# Designing a nanobody against a 7TM-DISM receptor domain

The target is a 7TM-DISM receptor extracellular domain-containing protein from Campylobacterota.

Target sequence: MRLLFITFSLCIHLFGYDAFEIKSSLENFNSAPYTFYIQDKNNSLSSEDILTHQDLTQLKRNGQLANMLSPFWSRLEIKNGTDRIRHLILYNILPGTNYIDVYLYKNNTLEKKYLLGDMRKQSSKETLGRYAMFELLLEADAAYTIVSKVENYSIVNLSWILSDSNLFMTEESKKLGTVNNSVSIW

Starting nanobody, numbered sequentially: QVQLVESGGGSVQAGGSLRLSCAASGRTSSIKTMAWFRQAPGKERENVAVILVNSGVTYYAESVKGRFTISRDNAKNTVYLQMNSLKPEDTAVYYCAAQNPFSSDVTEPSTYDYWGQGTQVTVSS

Backbone model:
Amino acid sequence: MRLLFITFSLCIHLFGYDAFEIKSSLENFNSAPYTFYIQDKNNSLSSEDILTHQDLTQLKRNGQLANMLSPFWSRLEIKNGTDRIRHLILYNILPGTNYIDVYLYKNNTLEKKYLLGDMRKQSSKETLGRYAMFELLLEADAAYTIVSKVENYSIVNLSWILSDSNLFMTEESKKLGTVNNSVSIW
Amino acid sequence: QVQLVESGGGSVQAGGSLRLSCAASGRTSSIKTMAWFRQAPGKERENVAVILVNSGVTYYAESVKGRFTISRDNAKNTVYLQMNSLKPEDTAVYYCAAQNPFSSDVTEPSTYDYWGQGTQVTVSS
Repeated sequence: MRLLFITFSLCIHLFGYDAFEIKSSLENFNSAPYTFYIQDKNNSLSSEDILTHQDLTQLKRNGQLANMLSPFWSRLEIKNGTDRIRHLILYNILPGTNYIDVYLYKNNTLEKKYLLGDMRKQSSKETLGRYAMFELLLEADAAYTIVSKVENYSIVNLSWILSDSNLFMTEESKKLGTVNNSVSIW
Repeated sequence: QVQLVESGGGSVQAGGSLRLSCAASGRTSSIKTMAWFRQAPGKERENVAVILVNSGVTYYAESVKGRFTISRDNAKNTVYLQMNSLKPEDTAVYYCAAQNPFSSDVTEPSTYDYWGQGTQVTVSS
């Protein structure tokens, strides 16, 4: 007489593996342990193929992969577990990556696409220096999936580094020696 | 350093539409986040919508989702708020605001450095 609730529990658990839940401020968080990937040897996959539960490999902590001159796809699931909207900056740990396409999904719906990478014009969105980077606004209690397609002539690193925007600007000034846009230029 | 000037406010009947504009001038290259806030009589100023200027990423308060659209004209340094299906509860002074530098809390008025003088929107039933 305890049979009816088991089937729905199984359906719910299919979406809950290895998502990263944000519960506090982030400063240079390495998301590699929560990232899964696949090599696209025939350049035939779409972001929807990656979004929907394909047989993916867990990324090593250092995020680095040998280059086979074909694209790699990654999937990173995150949830804003706080009660406030969060402005995050994400950058790829490897400077100079040639092409990175980022697909941001909320509830399986594509919300935004970012075209990044060193081989794109400066007018491409979310490029600062040689690091591929982009920004997100994560609504309170919402879950998102970040799907990335990476193409590079040399080694590939699929790690995204996440920071709250106010903490990123501080670290960017210290780490890279760059001038703060709000103070030093004016 | 940065001046923000709103326009497009006025009176409209419920169900109607208005389009607000916020023209930015001065040292605008440092502006990365712009937003609309509103304040009704006797109430605290509240966020309506946010746009991240370079990426075009947007956020909307729950009370306006599906009815309001924030956008930017890159060539004119102007941010817009398209307000459709207006309700009497939308009656307020609307303010354009900009952050410099980045702040993680884009919905808090205290994180915004530059403000326009406001434009009145009145929605009659």

All structures here are computed, and every verdict on binding comes from a prediction of the interface rather than a measurement.

## CDR2 and the flanking loops

What do L52F and V57Q do together in CDR2? The mutant is a far poorer predicted binder than the starting sequence. Binder L52 originally packs against target H87, E135 and L137, and V57 against target K112, Y114 and L137. With a rigid ring at one position and a polar amide at the other, no reliable complex emerges, perhaps through crowding or lost hydrophobic contact.

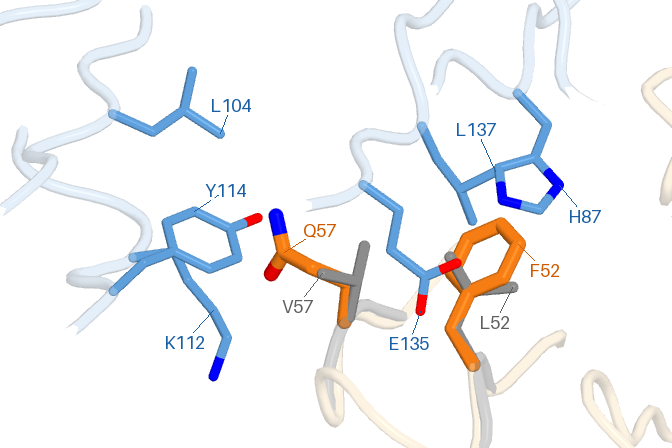
L52F and V57Q on the parent's pose near target H87, Y114 and L137, with old side chains gray, new ones orange and target residues blue. Only one of the repeated predictions is pictured each time, with dashes for its possible hydrogen bonds; the discussion ignores those that don't recur across predictions.

How does the nanobody take S30Y and T33M in CDR1 with P101I in CDR3? Predicted affinity falls steeply. None of the original residues touches the target steadily, so lost contacts do not explain why the placement becomes uncertain. A change in loop shape is one possibility.

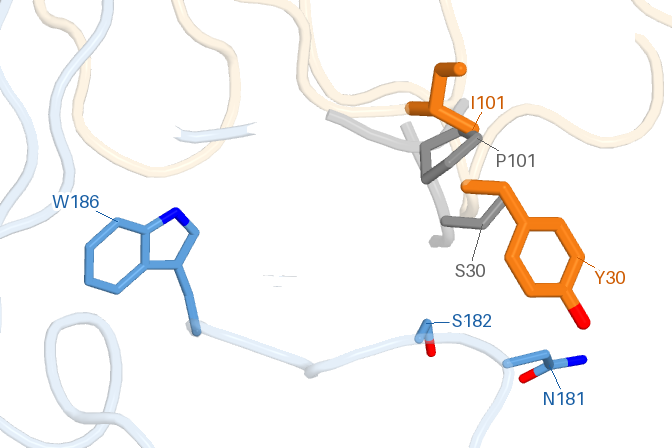
P101I and S30Y with target N181, S182 and W186.

What if L52F comes with N100T and V106Y in CDR3? This is predicted to be very damaging, leaving no trustworthy pose. Binder N100 has no steady contact, but V106 rests on target I85 and L137. Two aromatic rings may be too bulky around target L137, which both L52 and V106 touch.

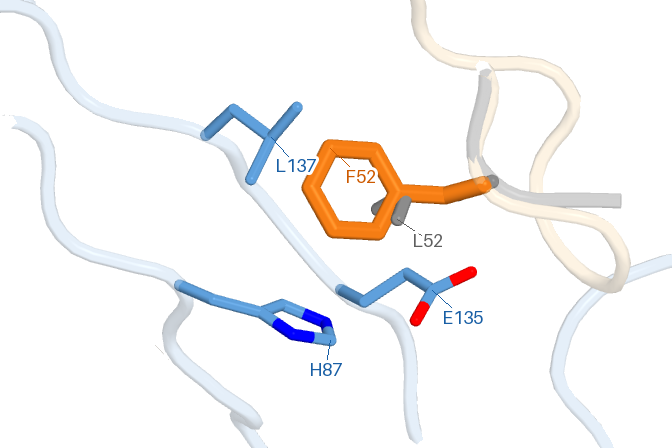
L52F on the parent's pose beside target H87, E135 and L137.

Where do S55Y, Y59N and D105Q lead? The mutant scores far below the parent sequence and cannot be placed confidently. Binder S55 hydrogen-bonds to target E135, Y59 lies against target I85 and E139, and D105 forms a salt bridge with target R84. A hydrogen bond, a packing surface and a charge pair are disturbed at once, so blame cannot be assigned.

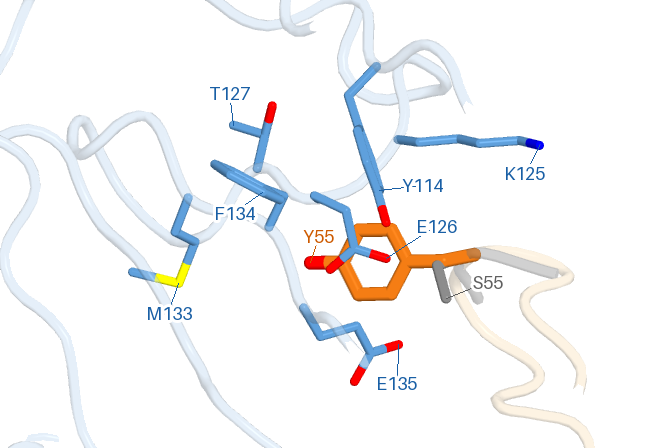
S55Y on the parent's pose near target Y114, E126 and E135.

## The CDR1 edge and the CDR2 turn

Does K32Y, in CDR1, make a difference alone? It is predicted to be tolerated, with essentially no change. The lysine has no steady partner and the tyrosine only grazes target S182, apparently too little to matter. The parent sequence keeps K32.

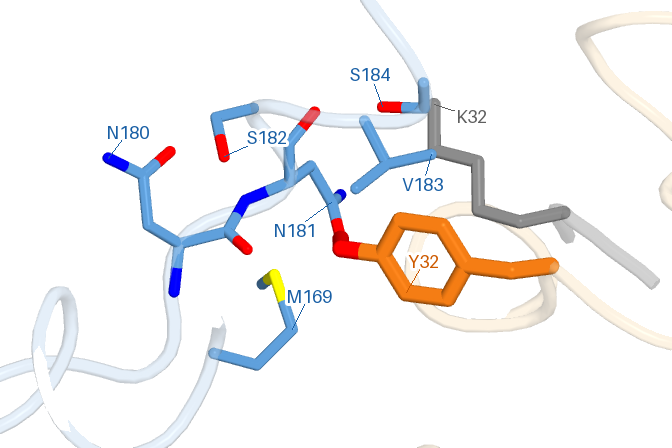
K32Y with target M169 and N180 to S184.

What about S55R by itself? It is expected to hurt badly, and no dependable complex is found. Besides bonding to target E135, the binder's serine lies close enough for backbone hydrogen bonds with target K112 and E126. Arginine might seem a good partner for glutamates, but this spot probably lacks room for it, which would also fit the earlier mutant carrying tyrosine here.

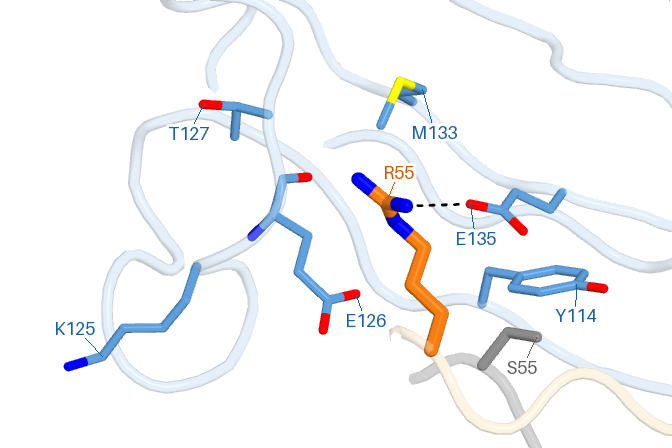
S55R with target Y114, K125, E126 and E135.

How do N54G in CDR2 and T107S in CDR3 fare? Together they make a much poorer predicted binder with an unresolved pose. Binder N54 only brushes target E126, while T107 packs against target I85. Serine lacks threonine's methyl and glycine may loosen the turn, but such modest contacts hardly account for so large a drop.

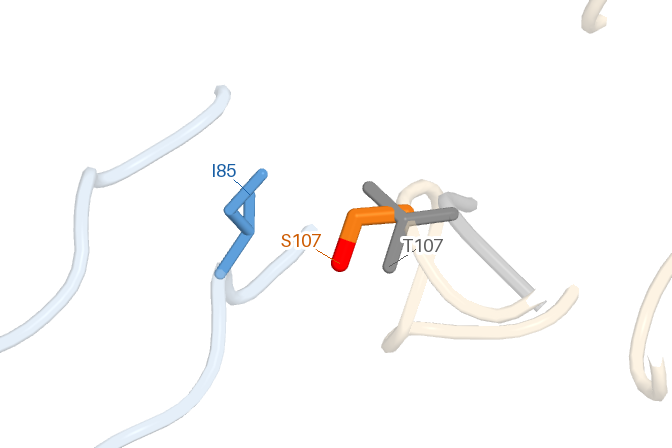
T107S beside target I85.

## The surface around target L137

What follows from Y59R and V106Q? Predicted affinity drops sharply, and the model cannot settle on a complex. Binder Y59 and V106 both cover target I85, with the valine also reaching target L137. A charged group and an amide are plausibly poor covers for these greasy side chains, even with target E139 nearby.

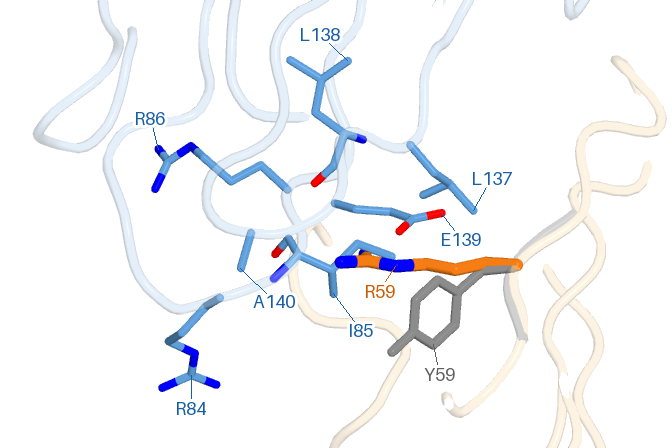
Y59R on the parent's pose near target I85, L137 and E139.

What happens with S30G and V57W? The pair is predicted to be advantageous and is carried into the parent sequence. Binder position 30 has no steady contact either way. W57 keeps valine's contacts with target K112 and L137, adds target L104, E135, L136 and Y144, and hydrogen-bonds to target Y114 and the E135 backbone. A broad ring with a hydrogen-bond donor suits this partly polar patch, making tryptophan the likelier contributor, though it is not tested alone.

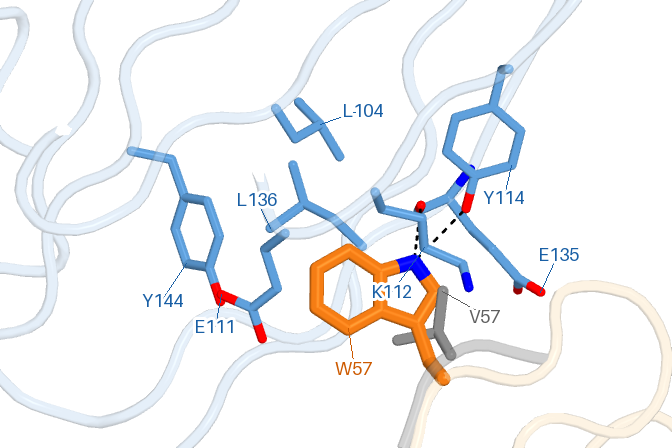
V57W among target L104, K112, Y114, E135, L136 and Y144.

Can this parent accommodate L52M, F102S and S104L? The mutant scores far below it and has no credible pose. Binder L52 gives way to a more flexible chain, F102 loses the ring that rests on target M169, and S104 loses the hydroxyl suited to its hydrogen bond with target N166. Any of these could be responsible.

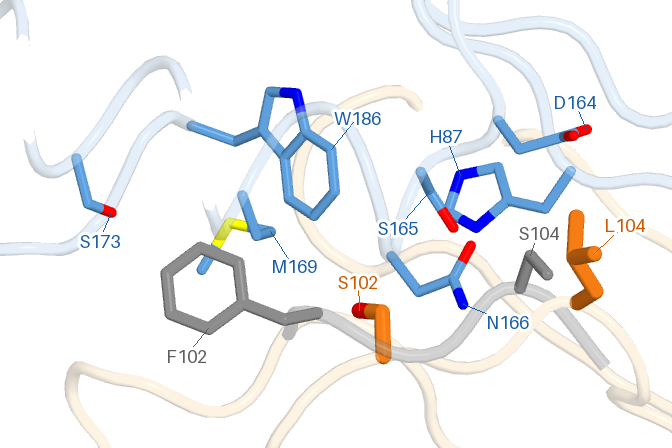
S104L and F102S near target H87, D164, N166 and M169.

## CDR3 and its neighbors

What comes of reverting position 30 with G30S while adding K32Y and F102L? Predicted affinity rises, and this becomes the parent sequence. Binder S30 just reaches target S182, while Y32 and N54 now pack against target W186. L102 touches target H87, S165 and M169, where phenylalanine in the previous parent reaches only M169. Since K32Y alone was neutral earlier, its value may depend on the surrounding mutations, or the gain may lie elsewhere.

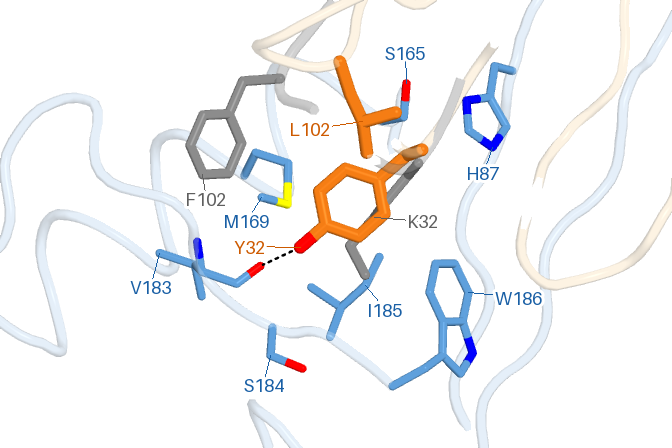
F102L and K32Y with target H87, S165, M169 and W186.

How do Q99A and S103R in CDR3 compare? They are expected to hurt. Binder position 99 has no steady contact before or after. R103 makes backbone hydrogen bonds with target H87 and S165, which serine only skims, but binder S104 loses its bond to the H87 backbone. The new bonds are evidently no guarantee of a better interface.

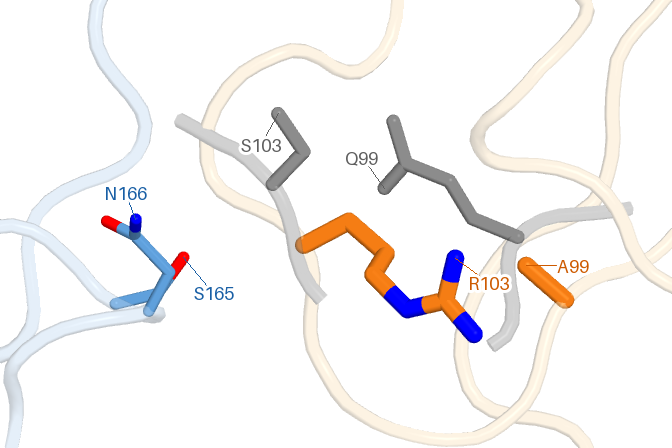
S103R and Q99A with target S165 and N166.

What is the effect of S30I with D105V? The result is a poorer predicted binder. Binder position 30 merely trades a glancing contact with target S182 for one with N181. Valine cannot maintain binder D105's salt bridge to target R84, the likeliest cost, and added packing by binder Y32 and N100 does not compensate.

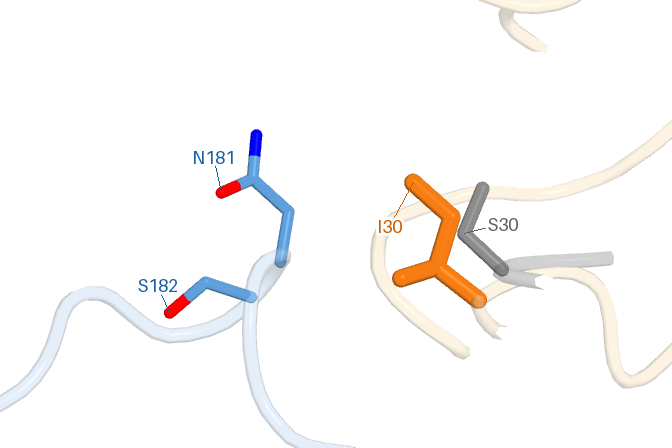
S30I beside target N181 and S182.

Does T107V shift the balance? The mutant scores level with the parent sequence, which keeps T107. Valine packs more fully against target I85, while binder S104 swaps its bonds to target H87 and D164 for one to N166. Threonine's hydroxyl appears dispensable when the branched shape remains.

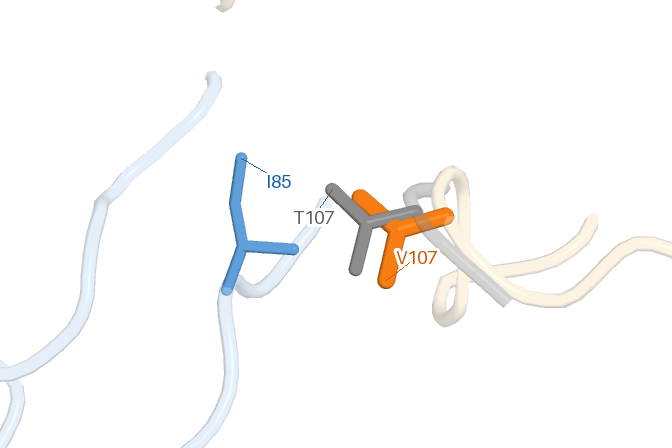
T107V beside target I85.

## The CDR2 strand and CDR3 tip

What do S55R, W57Y and T58M do to CDR2? They are predicted to be severely damaging, with no convincing complex. Tyrosine offers less surface than binder W57 for target L104, L136 and Y144, and T58 scarcely meets target L137. S55R was already harmful alone, so little can be inferred about the other two.

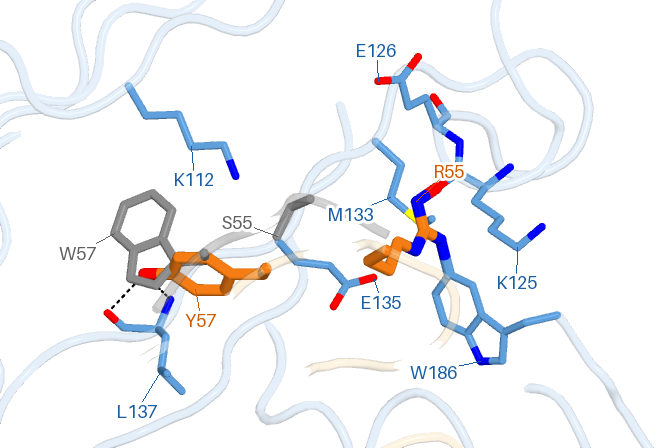
W57Y and S55R near target K112, E126, E135 and L137.

And how does P101K, in CDR3, fare alone? It is expected to help and is kept. Neither proline nor lysine contacts the target steadily, though neighboring binder L102 gains packing against target I89. Replacing proline may let the loop settle differently, but the contacts do not establish a cause.

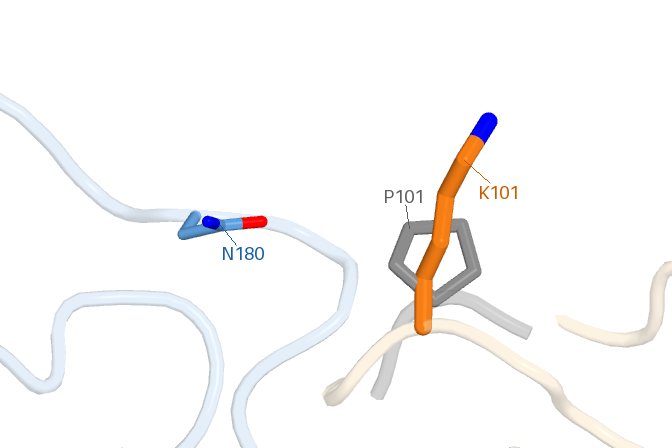
P101K with target N180.

## The interface as a whole

The best design carries K32Y, V57W, P101K and F102L. It is a far better predicted binder than the start, with a confidently modelled interface.

Final sequence: QVQLVESGGGSVQAGGSLRLSCAASGRTSSIYTMAWFRQAPGKERENVAVILVNSGWTYYAESVKGRFTISRDNAKNTVYLQMNSLKPEDTAVYYCAAQNKLSSDVTEPSTYDYWGQGTQVTVSS

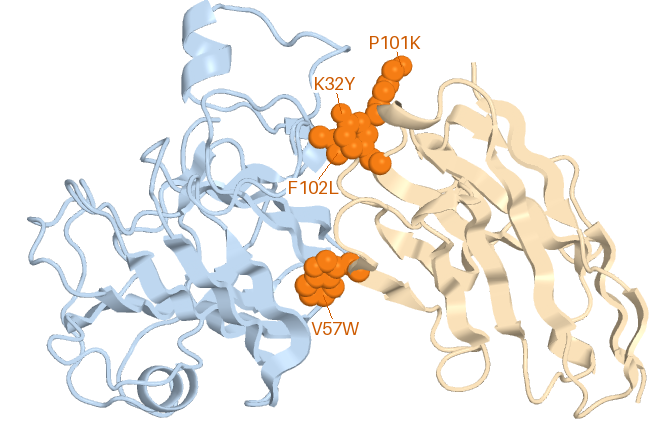
The final complex, with the target pale blue, the binder pale orange and side chains that differ from the start as orange spheres.

The predictions favor a CDR2 with tryptophan at 57, spread across target L104, K112, L136, L137 and Y144, and a small serine at 55 bonded to target E135. Binder L52, Y59 and V106 cover the area around target I85, H87 and L137 with hydrophobic surface, although their replacements are tested only in combinations.

In CDR3, the favored design has leucine at 102 against target I89, S165 and I185, hydrogen-bonding serines at 103 and 104, and lysine rather than proline at 101. Threonine or valine serves at 107. Binder D105 and E108 pair with target R84, binder K65 pairs with target E139, and binder Y32 and N54 meet target I185 and W186.

The clearest mutation to avoid is S55R. More tentatively, the predictions disfavor aromatic rings at binder positions 52 and 106, polar replacements over target I85 and L137, and loss of the negative charge at binder position 105.